# Antibody mutations at an acidic loop of a DUF1364 protein

The site on this DUF1364 domain-containing protein poses a mixed chemical problem. An acidic loop lies beside cysteines and helices bearing both positive and negative charges, so an antibody must cover small nonpolar patches while compensating polar groups for the water it displaces.

Target sequence: MSHYRNEKLRRAVASLPCQAEDCGIEGQTQASHSNQLRDGKGMGIKAHDYRLAALCVACHQQIDQGRDLSRSERQERWDEAHRRTIGLLFERGLVVVK

Starting antibody Fv: VH: QVQLQESGPGLVKPSETLSLTCTVSGFSVSTYASHWVRQAPGKGLEWLGVILFLGLTSYNTPFTSRLTISVDTSKNQFSLKLSSVTAADTAVYYCARTKSWSFDHWGQGTLVTVSS VL: EIVLTQSPDFQSVTPKEKVTITCRASQSVSDDLHWYQQKPDQSPKLLIKHASTLLSGIPSRFSGSGSGTDFTLTINSLEAEDAATYYCQQGYRYPTTFGQGTKLEIK

This is the structural model for those sequences.
Amino acid sequence: MSHYRNEKLRRAVASLPCQAEDCGIEGQTQASHSNQLRDGKGMGIKAHDYRLAALCVACHQQIDQGRDLSRSERQERWDEAHRRTIGLLFERGLVVVK
Amino acid sequence: QVQLQESGPGLVKPSETLSLTCTVSGFSVSTYASHWVRQAPGKGLEWLGVILFLGLTSYNTPFTSRLTISVDTSKNQFSLKLSSVTAADTAVYYCARTKSWSFDHWGQGTLVTVSS
Amino acid sequence: EIVLTQSPDFQSVTPKEKVTITCRASQSVSDDLHWYQQKPDQSPKLLIKHASTLLSGIPSRFSGSGSGTDFTLTINSLEAEDAATYYCQQGYRYPTTFGQGTKLEIK
Repeated sequence: MSHYRNEKLRRAVASLPCQAEDCGIEGQTQASHSNQLRDGKGMGIKAHDYRLAALCVACHQQIDQGRDLSRSERQERWDEAHRRTIGLLFERGLVVVK
Repeated sequence: QVQLQESGPGLVKPSETLSLTCTVSGFSVSTYASHWVRQAPGKGLEWLGVILFLGLTSYNTPFTSRLTISVDTSKNQFSLKLSSVTAADTAVYYCARTKSWSFDHWGQGTLVTVSS
Repeated sequence: EIVLTQSPDFQSVTPKEKVTITCRASQSVSDDLHWYQQKPDQSPKLLIKHASTLLSGIPSRFSGSGSGTDFTLTINSLEAEDAATYYCQQGYRYPTTFGQGTKLEIK
């Protein structure tokens, strides 16, 4: 089963401000994949490109590896950033339904 | 309980540096965004800037050359320095936290007067 | 910079009446529009987050609506304690901005 991959979508996500809790930093955003198995994550395999969050480098590191937050808190922050990212993609017309 | 408390001198001379500290309890400055907001007497709220995780900052455009926000995680404090002040910088200064992009907790505010 | 324009600037209101305050954003802020109440000599208090979510402990007479550029704060039956200045704030992008404020007085 092939994973969904879309480079234009990844670039669109990377053009957004960081969507991590209260961050909003522009110009430093990465398209961050989900780390959840249900999103297609596996050993050496990134999740589907439709499960992306716009995160700056610092916030990406905090959500992946931060010691001040539990694993569930980090997952919740990623999930919220993902929800906001999807909303922005549609609101700014970067993603449209044909 | 989430609490924020401003401290610092209430009177600053023109051209000098305004310096304030916010002491925080009930949350860690390393896990939430910490902000400074001011309000000139009889005027509205003006956002000054934020310090984020790992020390990243974002400042409101008029203040980019004069404002420094810093954090001391070991003391759970963050600070404001505003250089070259004038009478226009007289205001109540609030420290505040955001959660989900809204300011859910504020300090009580401290009046800083810039006068000769 | 996203400018938030509130209307009206001032309003004198009889108790028990309905009050409507509007906030218009210069560009879309999605639902990242939040409302605050500030009484004299006090810090602002968050009333409503994300356009319409009432915070715990805030009386149900307060409500919010809108998305995009046009937002409304409603007080359905004004109480004397509601005399205050009200601000909207957008959290959509930095610099985060506030409306100019709406002062409510009791007749």

The structures, and the binding verdicts drawn from them, are all computed rather than measured. Numbering runs sequentially along each chain.

The starting Fv, our first lead, surrounds target Asp22 with heavy-chain Ala33, Thr98 and Trp101 and light-chain Tyr94. Heavy-chain Phe53 and Leu54 rest on target Cys59 and Ala58, while light-chain Asp32 forms a salt bridge with target Arg84.

## Heavy-chain L52F and F53W

The heavy-chain L52F and F53W mutant ranks worse than the current lead. In CDR-H2, Leu52 lies against target Cys23 and Ile25, and Phe53 against Cys59. Larger rings may crowd these surfaces, but the mutant cannot be placed reliably, and neither mutation can be singled out.

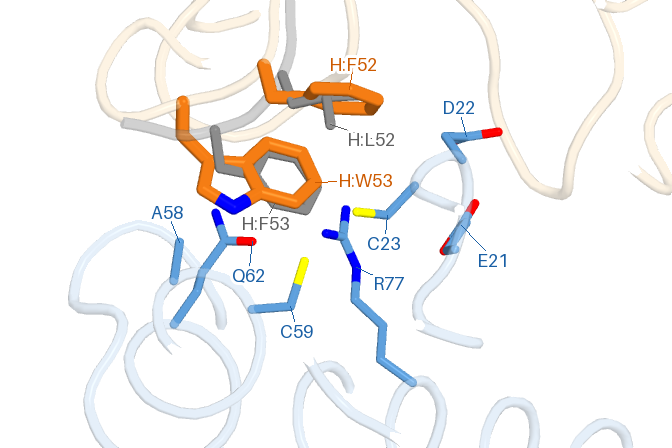
Heavy-chain L52F and F53W, with old side chains gray and new ones orange, near target Cys23 and Cys59 in blue. Here and below, any dashes link polar atoms that lie close in one sampled model; the text counts only contacts that most of the models share.

## Light-chain Y94L

Light-chain Y94L is computed to be unfavorable. This CDR-L3 tyrosine covers target Asp22, Cys23 and Gly24 and hydrogen-bonds to the Asp22 backbone. A leucine side chain cannot make that bond, which may matter in this background, though its own contacts are uncertain.

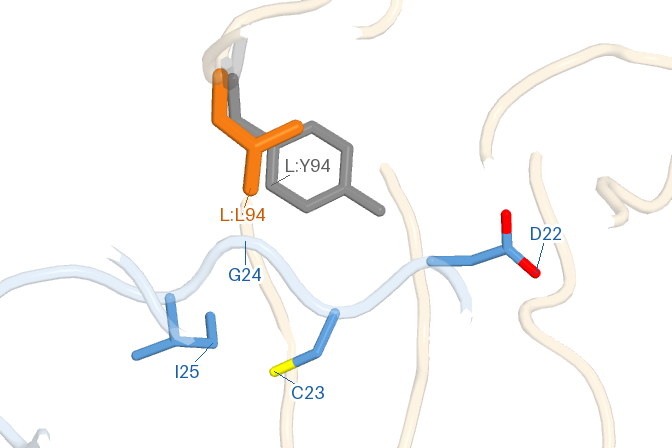
Light-chain Y94L, laid onto the lead's pose, beside target Asp22 through Ile25.

## Heavy-chain T98R and W101D

Together, heavy-chain T98R and W101D rank worse. In CDR-H3, Thr98 hydrogen-bonds to target Asp22, while Trp101 spreads across the surrounding loop and reaches target Arg84. No dependable complex emerges, but trading a broad ring for a carboxylate beside an acidic loop is a plausible cost, as is the arginine's bulk.

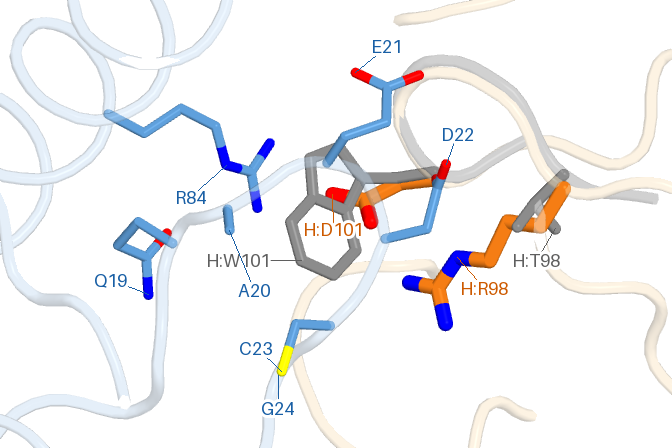
Heavy-chain T98R and W101D, superposed on the lead's pose, with target Gln19 through Gly24 and Arg84.

## Heavy-chain A33S and light-chain Y94L

Pairing heavy-chain A33S with light-chain Y94L is computed to be unfavorable. Both original residues touch target Asp22, and the mutant's arrangement is unresolved. Since Y94L alone also loses ground, we learn only that a hydroxyl at this CDR-H1 position does not rescue it.

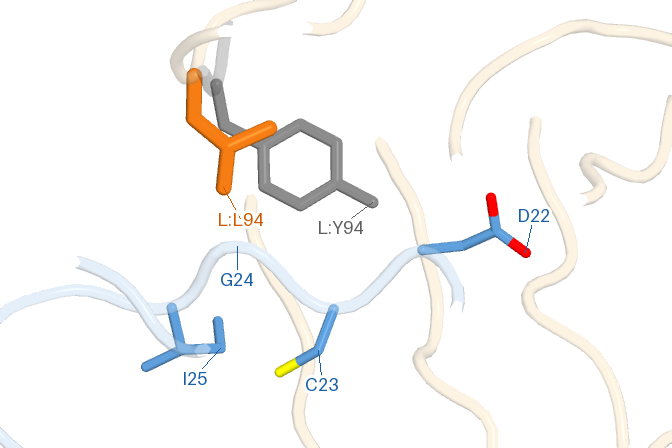
Light-chain Y94L, overlaid on the lead's pose, near target Asp22, Cys23 and Gly24.

## Heavy-chain S100G and W101Y

With heavy-chain S100G and W101Y, the Fv ranks worse. In the lead, these positions make backbone hydrogen bonds with target Glu21 and Asp22, respectively. Glycine may loosen CDR-H3 and tyrosine may cover less surface, although there is no trustworthy model to check either idea.

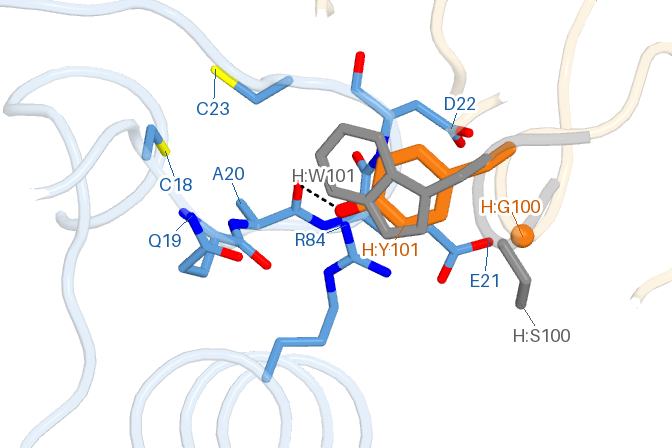
Heavy-chain S100G and W101Y beside target Cys18 through Cys23 and Arg84.

## Heavy-chain F53P and light-chain Y94L

The combination of heavy-chain F53P and light-chain Y94L ranks worse. It removes the rings that meet target Cys59 and the Asp22 loop, and proline could also distort CDR-H2. The new contacts are unknown, and proline's share of the loss cannot be separated out.

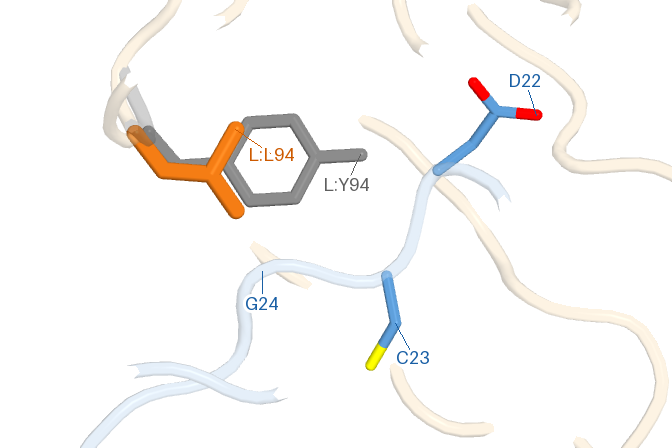
Light-chain Y94L, placed on the lead's pose, against target Asp22, Cys23 and Gly24.

## Heavy-chain A33G and F53L

Heavy-chain A33G plus F53L is computed to be unfavorable. Glycine lacks the methyl that touches target Asp22, and leucine replaces the flat ring against target Cys59. Looser packing is a reasonable guess, but the prediction does not settle on a binding geometry.

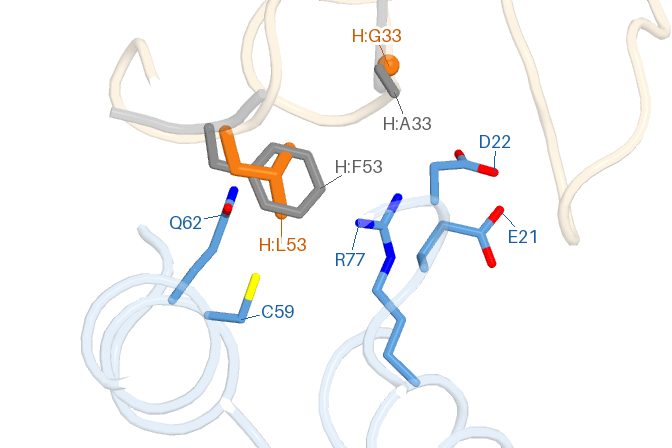
Heavy-chain A33G and F53L near target Asp22, Cys59 and Gln62.

## Heavy-chain W101N

On its own, heavy-chain W101N ranks worse. Asparagine is too small to reproduce the indole's reach over target Gln19, Ala20, Asp22, Cys23, Gly24 and Arg84. Its placement is uncertain, but the result suggests that broad coverage matters here, consistent with the aspartate and tyrosine mutants.

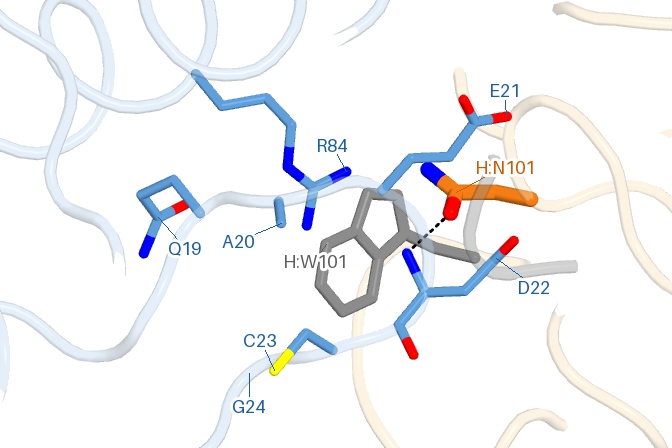
Heavy-chain W101N with target Gln19 through Gly24 and Arg84.

## Heavy-chain S100Y and light-chain Y94Q

Introducing heavy-chain S100Y and light-chain Y94Q is computed to be unfavorable. The first adds bulk where the backbone bonds to target Glu21, and the second takes a ring off target Asp22 through Gly24. Either could be responsible, and no reliable structure distinguishes them.

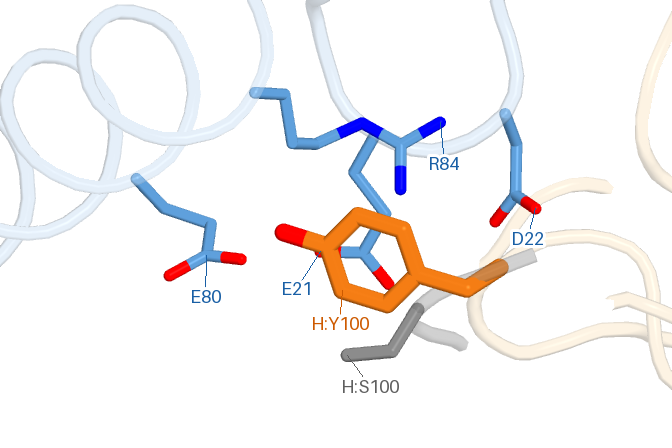
Heavy-chain S100Y among target Glu21, Asp22, Glu80 and Arg84.

## Heavy-chain A33R and S58A

The mutant carrying heavy-chain A33R and S58A ranks worse. Ala33 sits against target Asp22, whereas Ser58 has no persistent partner on the target. Arginine offers a complementary charge but may not fit where a methyl did, a tentative reading given the paired mutations and an ill-defined complex.

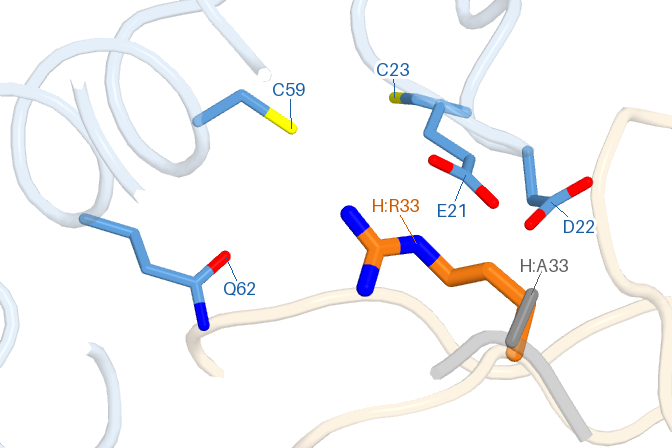
Heavy-chain A33R near target Glu21, Asp22 and Cys23.

## Heavy-chain L54A and light-chain D32Y

Heavy-chain L54A with light-chain D32Y ranks better and becomes the current lead. In CDR-L1, the salt bridge to target Arg84 gives way to a tyrosine that lies against that arginine and hydrogen-bonds to target Glu80. A ring tipped with a hydroxyl plausibly suits this helix because it can engage both residues.

Heavy-chain Ala54 only grazes target Ala58, while heavy-chain Leu56 gains contact with target Ile25. Light-chain Ser30 loses its hydrogen bond to target Glu91. The improvement belongs to the pair, since neither mutation is tested alone.

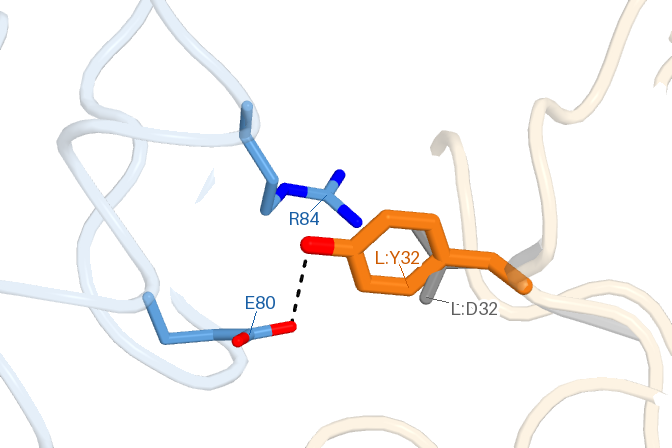
Light-chain D32Y with target Glu80 and Arg84, the previous binder laid onto the new pose.

## Heavy-chain F53H and light-chain Y94L

Combining heavy-chain F53H and light-chain Y94L is computed to be favorable, and both carry forward. Phe53 by now touches target Ala58, Cys59 and Gln62; histidine keeps that packing and adds a hydrogen bond to Gln62. Leu94 still touches target Asp22 but gives up the tyrosine's hydrogen bond and its contact with Cys23.

Elsewhere in the heavy chain, Ser30 gains a backbone hydrogen bond to target Gln62, and His35 meets target Asp22. Heavy-chain Leu52 leaves target Ile25, and heavy-chain Trp101 loses its bond to Asp22 and its packing against Cys23. Because Y94L is unfavorable in the starting Fv, histidine is a tempting explanation, but the background has changed too.

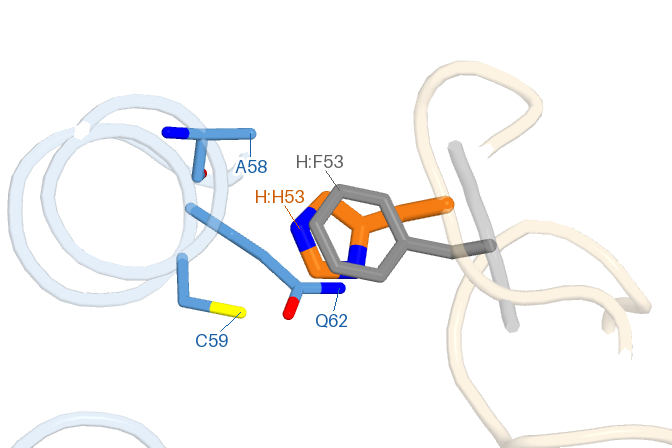
Heavy-chain F53H against target Ala58, Cys59 and Gln62.

## Heavy-chain H53Q

Heavy-chain H53Q ranks far worse than the current lead. Glutamine still touches target Gln62 but loses the hydrogen bond to it, along with the packing against Ala58 and Cys59. A new contact between light-chain Leu94 and target Cys23 does not compensate. Polarity alone seems insufficient without the compact ring.

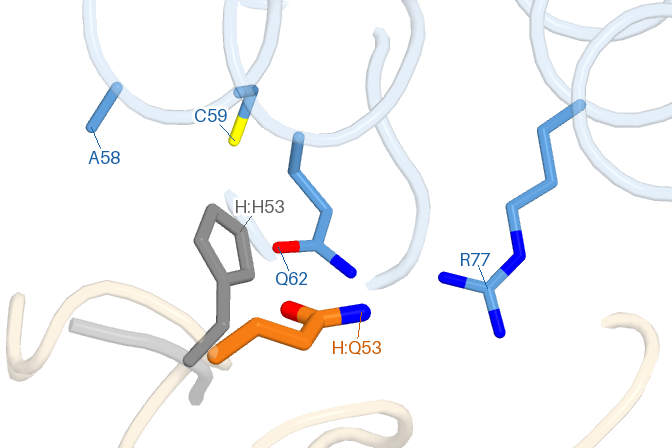
Heavy-chain H53Q with target Ala58, Cys59, Gln62 and Arg77.

## Heavy-chain H53M

The heavy-chain H53M mutation is computed to be strongly unfavorable. Methionine offers neither histidine's flat face for target Ala58 and Cys59 nor a comparable hydrogen bond for Gln62. That may explain the loss, although the mutant's position on the target is uncertain.

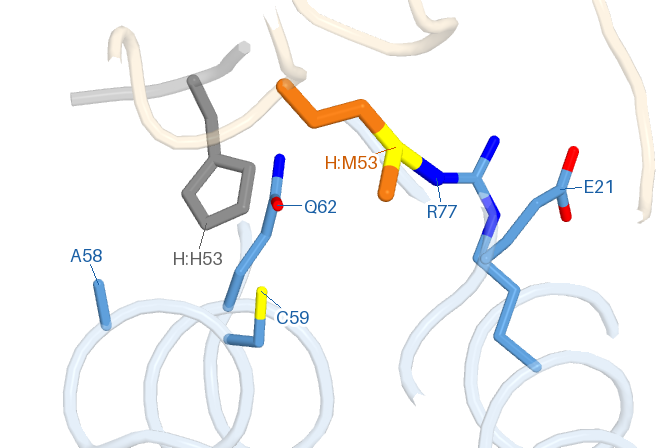
Heavy-chain H53M near target Ala58, Cys59 and Gln62.

## Heavy-chain L52Y

With heavy-chain L52Y, the design ranks far worse. Tyrosine keeps leucine's contacts with target Asp22 and Cys23 and extends to Glu21, while light-chain Leu94 loses touch with Asp22. These changes do not readily explain so large a drop, though crowding would also fit the earlier mutant containing L52F.

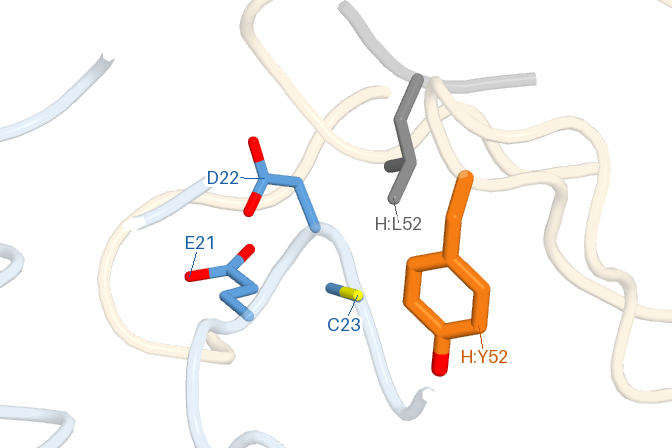
Heavy-chain L52Y beside target Glu21, Asp22 and Cys23.

## Light-chain T96R

Light-chain T96R ranks far better and becomes the current lead. The CDR-L3 threonine makes no lasting target contact, whereas arginine forms salt bridges with target Glu21 and Asp22. Its length and positive charge probably let it satisfy these neighboring carboxylates from a previously unused position.

Heavy-chain Val50 now meets target Asp22, and light-chain Tyr32 adds a hydrogen bond to target Arg84. In exchange, heavy-chain Ala33 leaves Asp22, and hydrogen bonds disappear between heavy-chain Ser100 and target Glu21 and between light-chain Tyr92 and target Glu91.

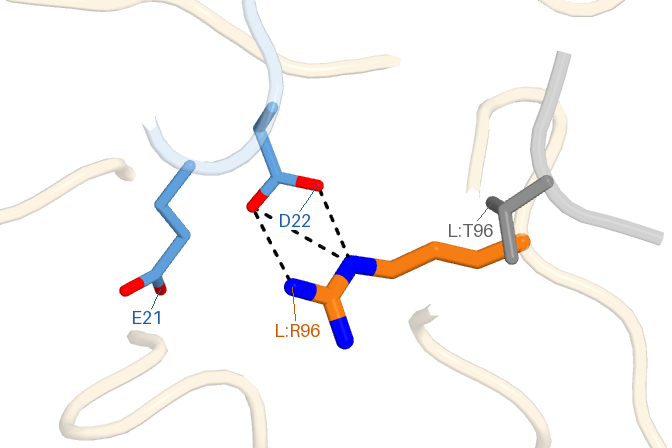
Light-chain T96R with target Glu21 and Asp22.

## The Fv with heavy-chain F53H and L54A and light-chain D32Y, Y94L and T96R

The best design overall carries these five mutations. It ranks far better than the start, and its interface is predicted with confidence.

Final antibody Fv: VH: QVQLQESGPGLVKPSETLSLTCTVSGFSVSTYASHWVRQAPGKGLEWLGVILHAGLTSYNTPFTSRLTISVDTSKNQFSLKLSSVTAADTAVYYCARTKSWSFDHWGQGTLVTVSS VL: EIVLTQSPDFQSVTPKEKVTITCRASQSVSDYLHWYQQKPDQSPKLLIKHASTLLSGIPSRFSGSGSGTDFTLTINSLEAEDAATYYCQQGYRLPRTFGQGTKLEIK

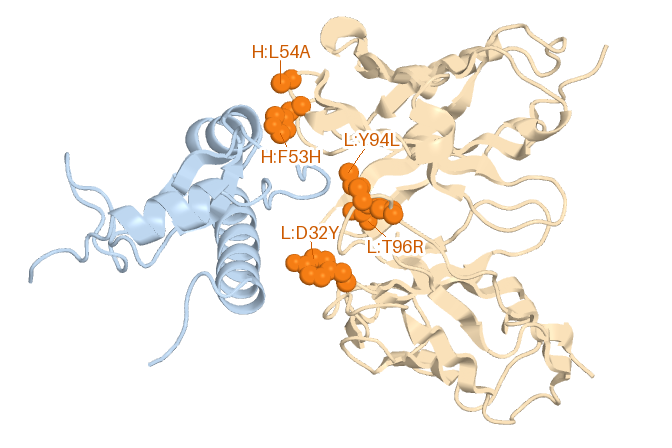
The whole final complex, with the target pale blue, the binder pale orange and side chains that differ from the start as orange spheres.

## What this target wants from a binder

The predictions most clearly favor a long, positively charged side chain at light-chain position 96, where arginine reaches target Glu21 and Asp22. Heavy-chain His35 and Thr98 add hydrogen bonds to this acidic patch. Placement appears to matter, since mutants with arginine at heavy-chain position 33 or 98 rank worse, albeit alongside other mutations.

Around that center, the models favor rings matched to their partners. Heavy-chain Trp101 spans the target's acidic loop, Glu80 and Arg84, and heavy-chain His53 combines packing with hydrogen bonds to target Gln62 and the Ala58 backbone. Light-chain Tyr32 engages target Glu80 and Arg84, though its benefit is seen only together with heavy-chain L54A. Light-chain position 94 depends on context, with leucine accepted only in the later background.

For predicted binding, the changes to avoid are shrinking heavy-chain Trp101, replacing heavy-chain His53 with a flexible side chain, and putting a bulky aromatic in place of heavy-chain Leu52.